Student: The target is tRNA-(Ms[2]io[6]A)-hydroxylase from Gammaproteobacteria, an enzyme that modifies tRNA. Its sequence, possibly one domain of the protein: MSLLYRYVDQPFLLSKMSQLAREELLHFEQVVALMESRGVAYQHLTASRYAEGLRRHLRSNDPERLIDVLIIGALIEARSCERFACLIPYLDEELAKFYRTLVKSEGRHFEDYLLLARQQTQNSIDERIAFCSA
The starting binder is a nanobody, numbered sequentially along the chain: QVQLQESGGGLVQAGGSLRLSCAASGSLLSIIELGWYRQAPGKQRELVAAINSWESRVYANSVKGRFTISRDNAANTVYLQMNSLKPEDTAVYYCNVIGMNEGGKFPAYWGQGTQVTVSS

Backbone model:
């Protein structure tokens, strides 16, 4: 929500980011409910060194900061998509079906974040993506 | 290696139309986004349009309503339909692909460019 307040003057960006946030919250609630139905206590998934390392690349001023926020969001979603996909073969069918839904959603979020980042600048973001993902 | 082959450029009168194509071939784990950039003489390369694998699209404000980006996933091809062309659309148009490799990186590839010239 803090990102939404920072960029209040960009209605297309606000609308899309709000949609993505709602979908991410729904998926979180679904994971929690599934874990509870199986008697697994929710444990905080520690912020990965991956996400924390990515945030060190944030530039201080807009529009560069916004571009970085969107690229970092995309990279985090792509990592989540890869991790969920790797687990599917080891899950029972109920979990596998749910995880296939998560992988599809995370893949869409990754690509939507990346497209939003492109929209924030006329210039190519290729070098920035390479720098942030190094 | 990924190879990009662009076609469809040329000379056209103002108000006319052109359709650019870019076919991607080679070994890439997946194609994430395809797009078109352009560079006019003395200017920086600028985004024209981009499309992702879910067919979400973005356009530069200067071309919105006149240009349409589309893709054929079976052919790994992106198209740019350019209608109502203006002299200020004159530029070299570059195809751009962002893919995903096995190392979890997102390499970018560029075509050689195709010249579009719009005469008044």
């Amino acid at each position: 929500m803090s990102l939404l307040y920072r960029y209040v003057d960009q209605p297309f960006l606000l609308s899309k980011m709000s949609q993505l946030a709602r979908e991410e919250l729904l998926h979180f609630e679904q994971v929690v409910a599934l874990m509870e139905s199986r008697g697994v206590a929710y444990q905080h998934l520690t912020a990965s060194r991956y996400a924390e390392g990515l945030r060190r690349h944030l530039r201080s001023n807009d529009p560069e900061r916004l571009i970085d926020v969107l690229i970092i969001g995309a990279l985090i979603e792509a990592r989540s998509c890869e991790r969920f996909a790797c687990l599917i073969p080891y899950l029972d069918e109920e979990l596998a079906k749910f995880y296939r839904t998560l992988v599809k959603s995370e893949g869409r979020h990754f690509e939507d974040y990346l497209l939003l980042a492109r929209q924030q600048t006329q210039n190519s973001i290729d070098e920035r993506i390479a720098f942030c993902s190094a | 290696q990924v190879q990009l082959q662009e076609s469809g450029g040329g000379l056209v009168q103002a108000g006319g139309s052109l359709r650019l194509s870019c076919a991607a071939s080679g070994s890439l784990l997946s194609i994430i986004e395809l797009g078109w950039y352009r560079q006019a003489p003395g200017k920086q390369r600028e985004l024209v349009a981009a499309i992702n694998s879910w067919e979400s699209r973005v356009y530069a404000n200067s071309v919105k309503g006149r240009f349409t980006i589309s893709r054929d996933n079976a052919a790994n091809t992106v198209y740019l339909q350019m209608n109502s062309l203006k002299p200020e659309d004159t530029a070299v148009y570059y195809c751009n692909v962002i893919g995903m490799n096995e190392g979890g990186k997102f390499p970018a590839y560029w075509g050689q460019g195709t010249q579009v010239t719009v005469s008044s």
What does the site look like?

Tutor: It is mostly helical, with a loop at one edge. The target offers greasy residues (L75, A78, F110, L114, L115) among charged ones: K104, R108 and R118 are positive, while E82, E111, D112 and D126 are negative. The loop runs from T121 to I125. The starting binder reaches it with all three CDRs and some framework residues. The structures and the binding effects here are all computed, not measured, and could be wrong.

Student: Trial 1 makes two changes to the starting design, E33S and I98V. In CDR1, the binder's E33 forms a salt bridge with the target's R118, hydrogen-bonds to the backbone of L115 and lies against L114 and L115. In CDR3, I98 rests on R118. What happens?

Tutor: Predicted binding is weaker, so the starting design remains the best design so far. The model gives no reliable pose for the variant, so its new contacts are unknown. A likely reason is that serine has no charge to pair with R118, though the I98V change came along and may share the blame.

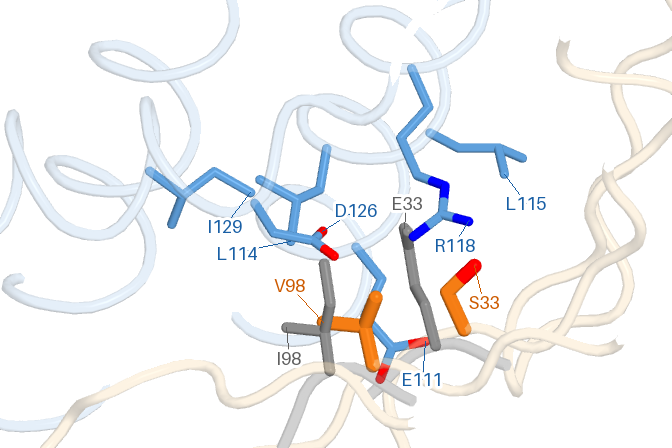
E33S and I98V near the target's L114, L115 and R118, with the old side chains in gray, the new ones in orange and the target's residues in blue. Each close-up shows one of several predicted models, with close polar atoms joined by dashes; the discussion ignores those that don't recur across predictions.

Student: Trial 2 pairs A50S in CDR2 with F106A in CDR3. A50 only grazes the target's L115 and R118, while F106 sits against L75, F110 and I129. How does that fare?

Tutor: The modelled interface deteriorates badly, and the start is kept. Again no dependable pose emerges. Alanine is far smaller than phenylalanine and probably leaves the greasy patch poorly covered, but the trial does not separate the two changes.

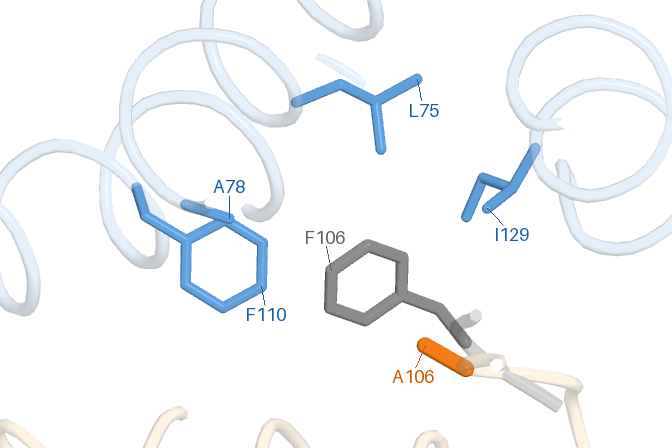
F106A beside the target's L75, A78, F110 and I129, with the variant laid onto the earlier design's pose.

Student: Trial 3 changes F106 again, to serine, together with N96L. N96, also in CDR3, hydrogen-bonds to the target's R118.

Tutor: The predicted effect is negative, and the start stays in place. This variant does have a modelled pose. L96 finds no lasting contact, and S106 just brushes F110. E33 also loses its contacts with L114 and L115, though it now leans on R118, and small gains by the binder's E46 (to Q122) and M100 (to F110) don't make up for this. Serine is probably too small and polar for the greasy patch, while leucine cannot replace asparagine's hydrogen bond.

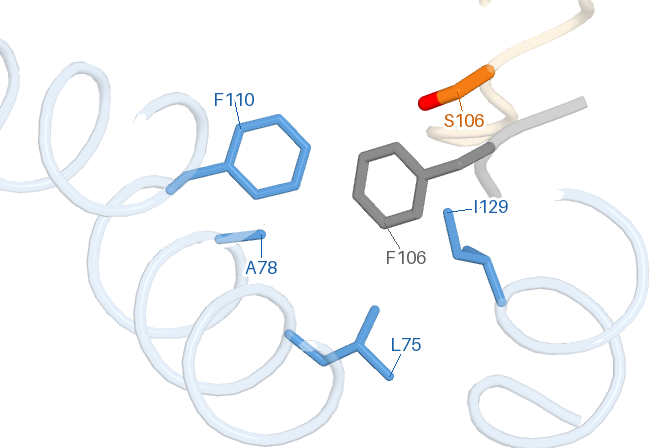
F106S beside the target's L75, A78, F110 and I129.

Student: Trial 4 returns to E33 and I98 with E33F and I98R. So an acid becomes a greasy ring, and a greasy residue resting on R118 becomes a positive one.

Tutor: Predicted binding is much weaker, and the start is still the best design so far. No pose can be trusted. Charge offers a plausible reason for both: phenylalanine cannot pair with the target's R118, and a binder arginine close to R118 would tend to repel it.

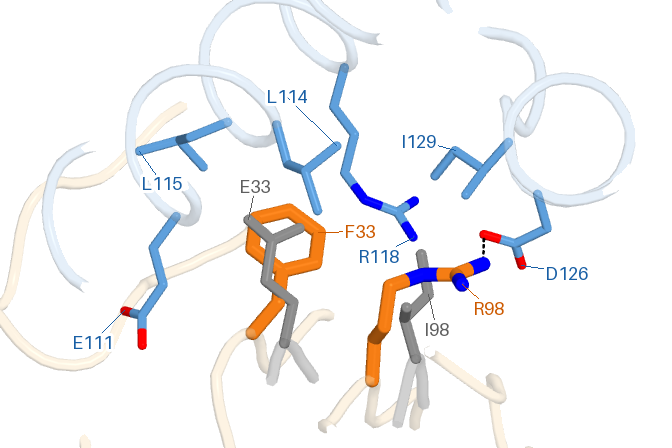
E33F and I98R near the target's L114, L115, R118 and D126.

Student: Trial 5 keeps E33F but joins it to F106M, so position 106 stays greasy without its ring.

Tutor: The modelled interface again deteriorates sharply, and the start is retained. The variant has no well-defined pose. Losing E33's charge is a likely cause. Methionine may also be a poor stand-in for the flat ring against L75, F110 and I129, but this pairing can't show how much each change matters.

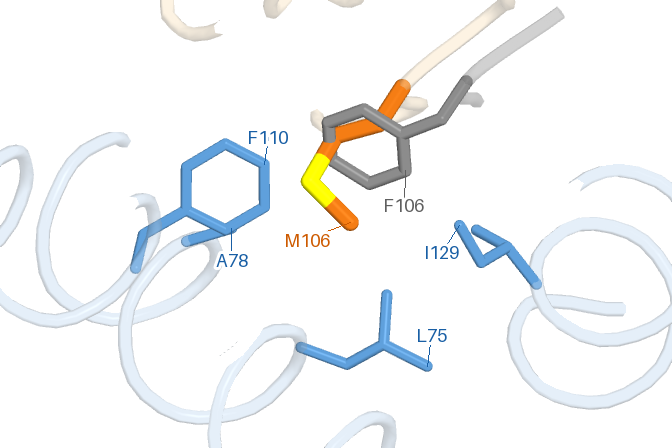
F106M beside the target's L75, A78, F110 and I129.

Student: Trial 6 combines S53V in CDR2 with N96S in CDR3. S53 bonds to the target's E111 through both its backbone and its side chain, and N96 holds R118.

Tutor: The predicted effect is strongly negative, so nothing is carried forward. The model cannot place this variant with confidence. Valine has no hydroxyl to offer E111, which probably hurts. Serine at 96 is still polar but shorter, and its share is unclear.

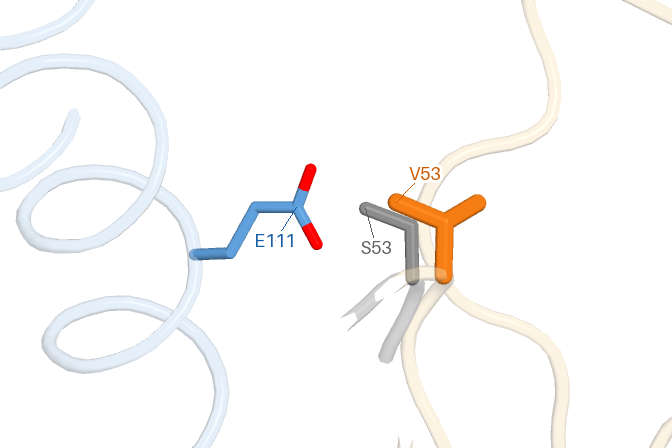
S53V beside the target's E111, with the variant laid onto the earlier design's pose.

Student: Trial 7 tries S53Q with S56R. Glutamine can still hydrogen-bond. S56, also in CDR2, only skims the target's D112 and L115, so could an arginine there reach the acid?

Tutor: Any such attraction does not rescue the design: predicted binding is far weaker, and the start stands. There is no trustworthy pose to show where either side chain goes. Both new residues are much larger than serine, so crowding is a reasonable guess, with no way to say which matters more.

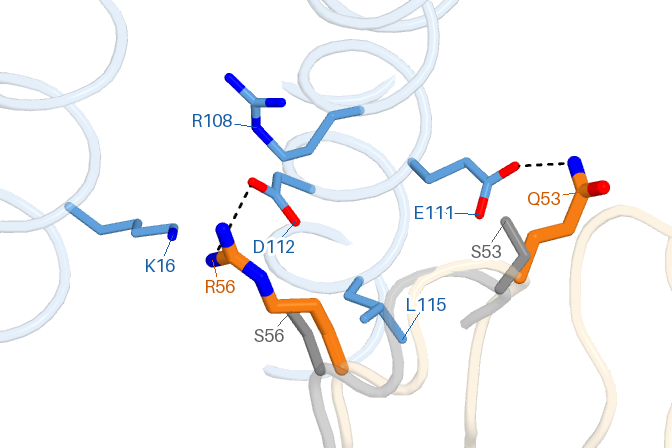
S53Q and S56R near the target's R108, E111, D112 and L115.

Student: Trial 8 puts proline at E33 and repeats A50S.

Tutor: The modelled interface is much worse, and the start is kept. The pose is too uncertain to read. Proline lacks the acid that pairs with R118, and it also restricts the backbone. That makes E33P the likelier culprit, but A50S is not cleared.

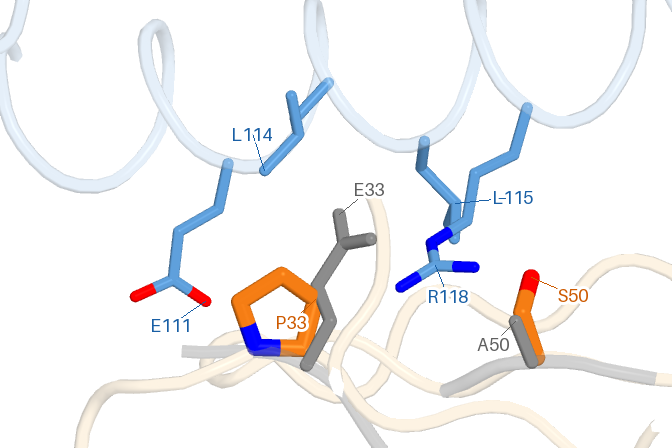
E33P and A50S near the target's E111, L114, L115 and R118, with the variant laid onto the earlier design's pose.

Student: Trial 9 has S53A and I98V. Both are small trims: one removes a hydroxyl near E111, the other shortens a greasy side chain on R118.

Tutor: Small as they are, the predicted effect is heavily negative, and the start remains the best design so far. No firm pose is available. Alanine cannot make the side-chain hydrogen bond to E111, and valine covers a little less surface than isoleucine; either or both could be responsible.

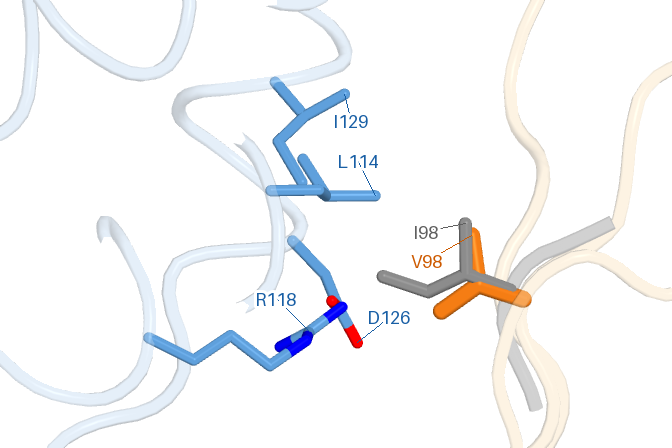
I98V near the target's L114, R118, D126 and I129.

Student: Trial 10 makes S56T in CDR2 and G104L in CDR3. S56 merely skims D112 and L115, and G104 has no steady contact with the target.

Tutor: Predicted binding is stronger, so both changes are carried forward in a new best design. T56 hydrogen-bonds to D112 and rests on L115, while L104 settles against A78 and R79. Nearby, N52 gains a hydrogen bond to the backbone of E111, M100 meets F110, and F106 also reaches S133. Threonine keeps serine's hydroxyl and adds a methyl group, and leucine supplies greasy surface where glycine had none. Both probably help, though they were not tested apart.

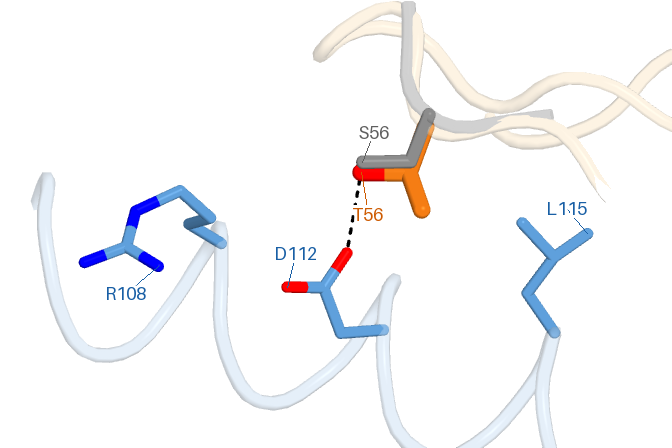
S56T beside the target's R108, D112 and L115.

Student: Trial 11 builds on that design with I32L and I98L. I32, in CDR1, lies against the target's F110 and E111, and I98 against R118. Each swap keeps the size and only moves the branch point.

Tutor: The modelled interface improves greatly, and this becomes the best design so far. L32 keeps the same neighbors, while L98 now touches L114 instead of R118. E46 gains Q122, but E33 loses L114, and the hydrogen bonds from N96 to R118 and from W110 to D126 disappear. A greasy partner for L98 fits its chemistry, yet the contacts don't fully explain so large a gain, nor which leucine drives it.

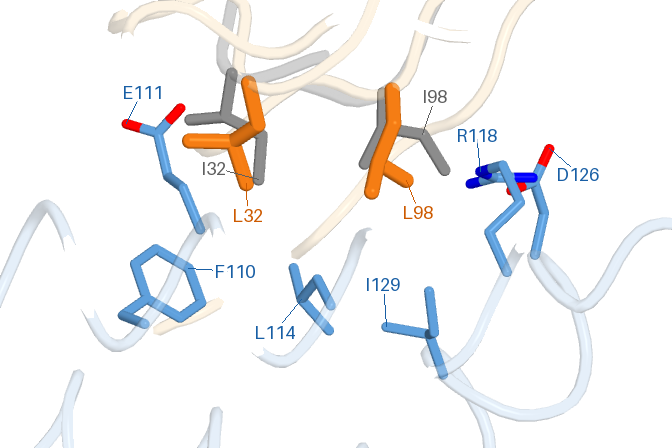
I32L and I98L near the target's F110, E111, L114 and R118.

Student: Trial 12 puts isoleucine back at 98, as L98I, and adds V58S. V58, in CDR2, sits against the target's L115 and Q119.

Tutor: Predicted binding is much weaker, so the trial 11 design is kept. No pose is reliable here. Serine is smaller and more polar than valine, a poor match for L115. Restoring isoleucine may also cost something, but the trial cannot tell.

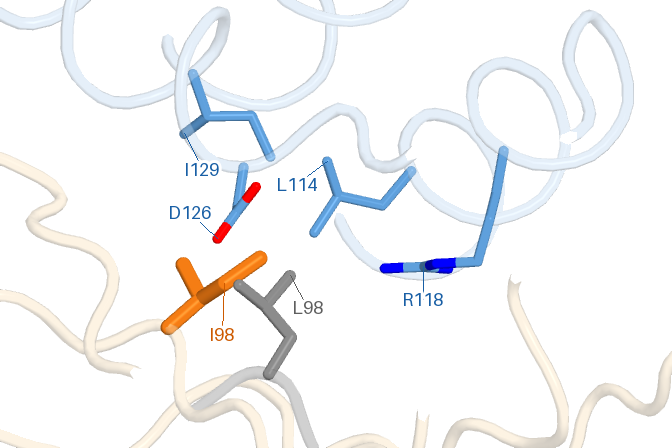
L98I near the target's L114, R118, D126 and I129.

Student: Trial 13 pairs L32V with A108L. L32 touches F110 and E111, and A108, in CDR3, lies against D126.

Tutor: The predicted effect is strongly negative, and the trial 11 design holds its place. The model finds no convincing pose. Valine is shorter than leucine and may cover F110 less well, while a bulkier leucine at 108 may crowd the space by D126. Neither is isolated.

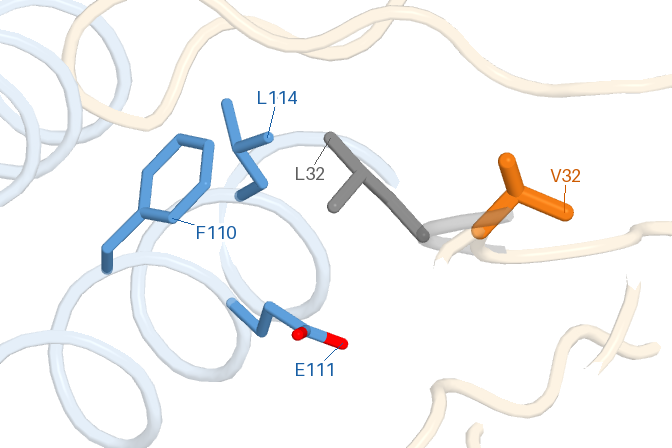
L32V near the target's F110, E111 and L114, with the variant laid onto the earlier design's pose.

Student: Trial 14 makes position 32 polar with L32N and enlarges position 58 with V58F.

Tutor: The modelled interface deteriorates severely, and neither change is kept. Its pose remains unresolved. Asparagine is a poor chemical match for F110's greasy ring, and phenylalanine may be too big for the spot valine fills by L115 and Q119.

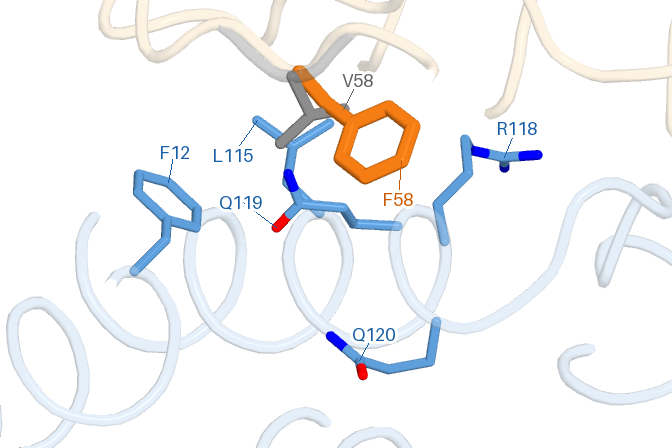
V58F near the target's L115, R118 and Q119, with the variant laid onto the earlier design's pose.

Student: Trial 15 tries V58T, close to valine in size but polar, with Y59F. Y59 only grazes Q119.

Tutor: Predicted binding is far weaker, and the trial 11 design is retained. This time the model shows the binder shifted on the target: T58 lies against L45, F59 has no steady contact, L32 leaves E111, and E33 loses its contacts with L115. Threonine's polarity probably suits L115 less than valine does, though Y59F could contribute.

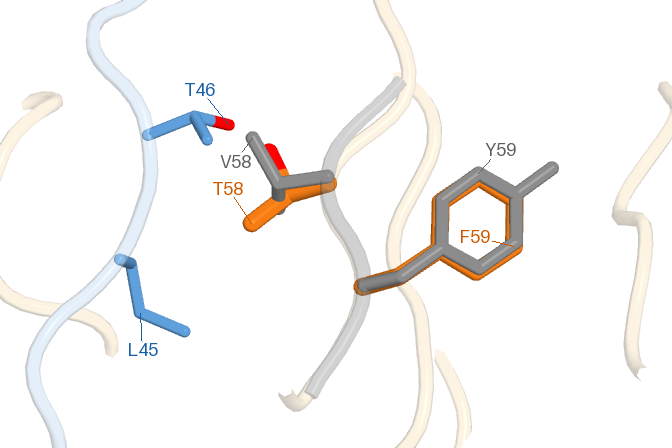
V58T and Y59F near the target's L45 and T46, with the old binder laid onto the new pose.

Student: Which design ends up best?

Tutor: The one from trial 11, which carries I32L, S56T, I98L and G104L. It is predicted to bind far better than the start, with moderate confidence in its modelled interface. Its sequence: QVQLQESGGGLVQAGGSLRLSCAASGSLLSILELGWYRQAPGKQRELVAAINSWETRVYANSVKGRFTISRDNAANTVYLQMNSLKPEDTAVYYCNVLGMNEGLKFPAYWGQGTQVTVSS

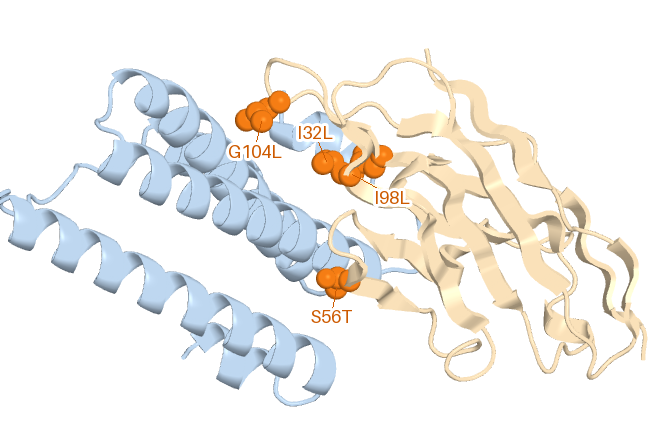
The whole final complex, with the target in pale blue, the binder in pale orange and the changed side chains as orange spheres.

Student: What does this target want from a binder?

Tutor: The predictions favor matching its mix of greasy and charged patches:

At 33, keep the acid facing R118; serine, phenylalanine and proline all came out worse, each alongside another change. At 106, keep the large aromatic ring over L75, F110 and I129, since alanine, serine and methionine all fared worse. At 53, keep a small serine for E111; valine, glutamine and alanine each appeared in a much weaker design.

Greasy side chains of the right size seem to matter too. Leucine is favored at 32 and 98, valine at 58 and leucine at 104. Threonine suits 56, where it can serve both D112 and L115.

Avoid adding positive charge next to R118, shrinking or polarizing the greasy contacts, and adding bulk at tight positions. Keep some doubt throughout: every trial joined two changes, so the evidence for any one position is firmest where several different replacements agree.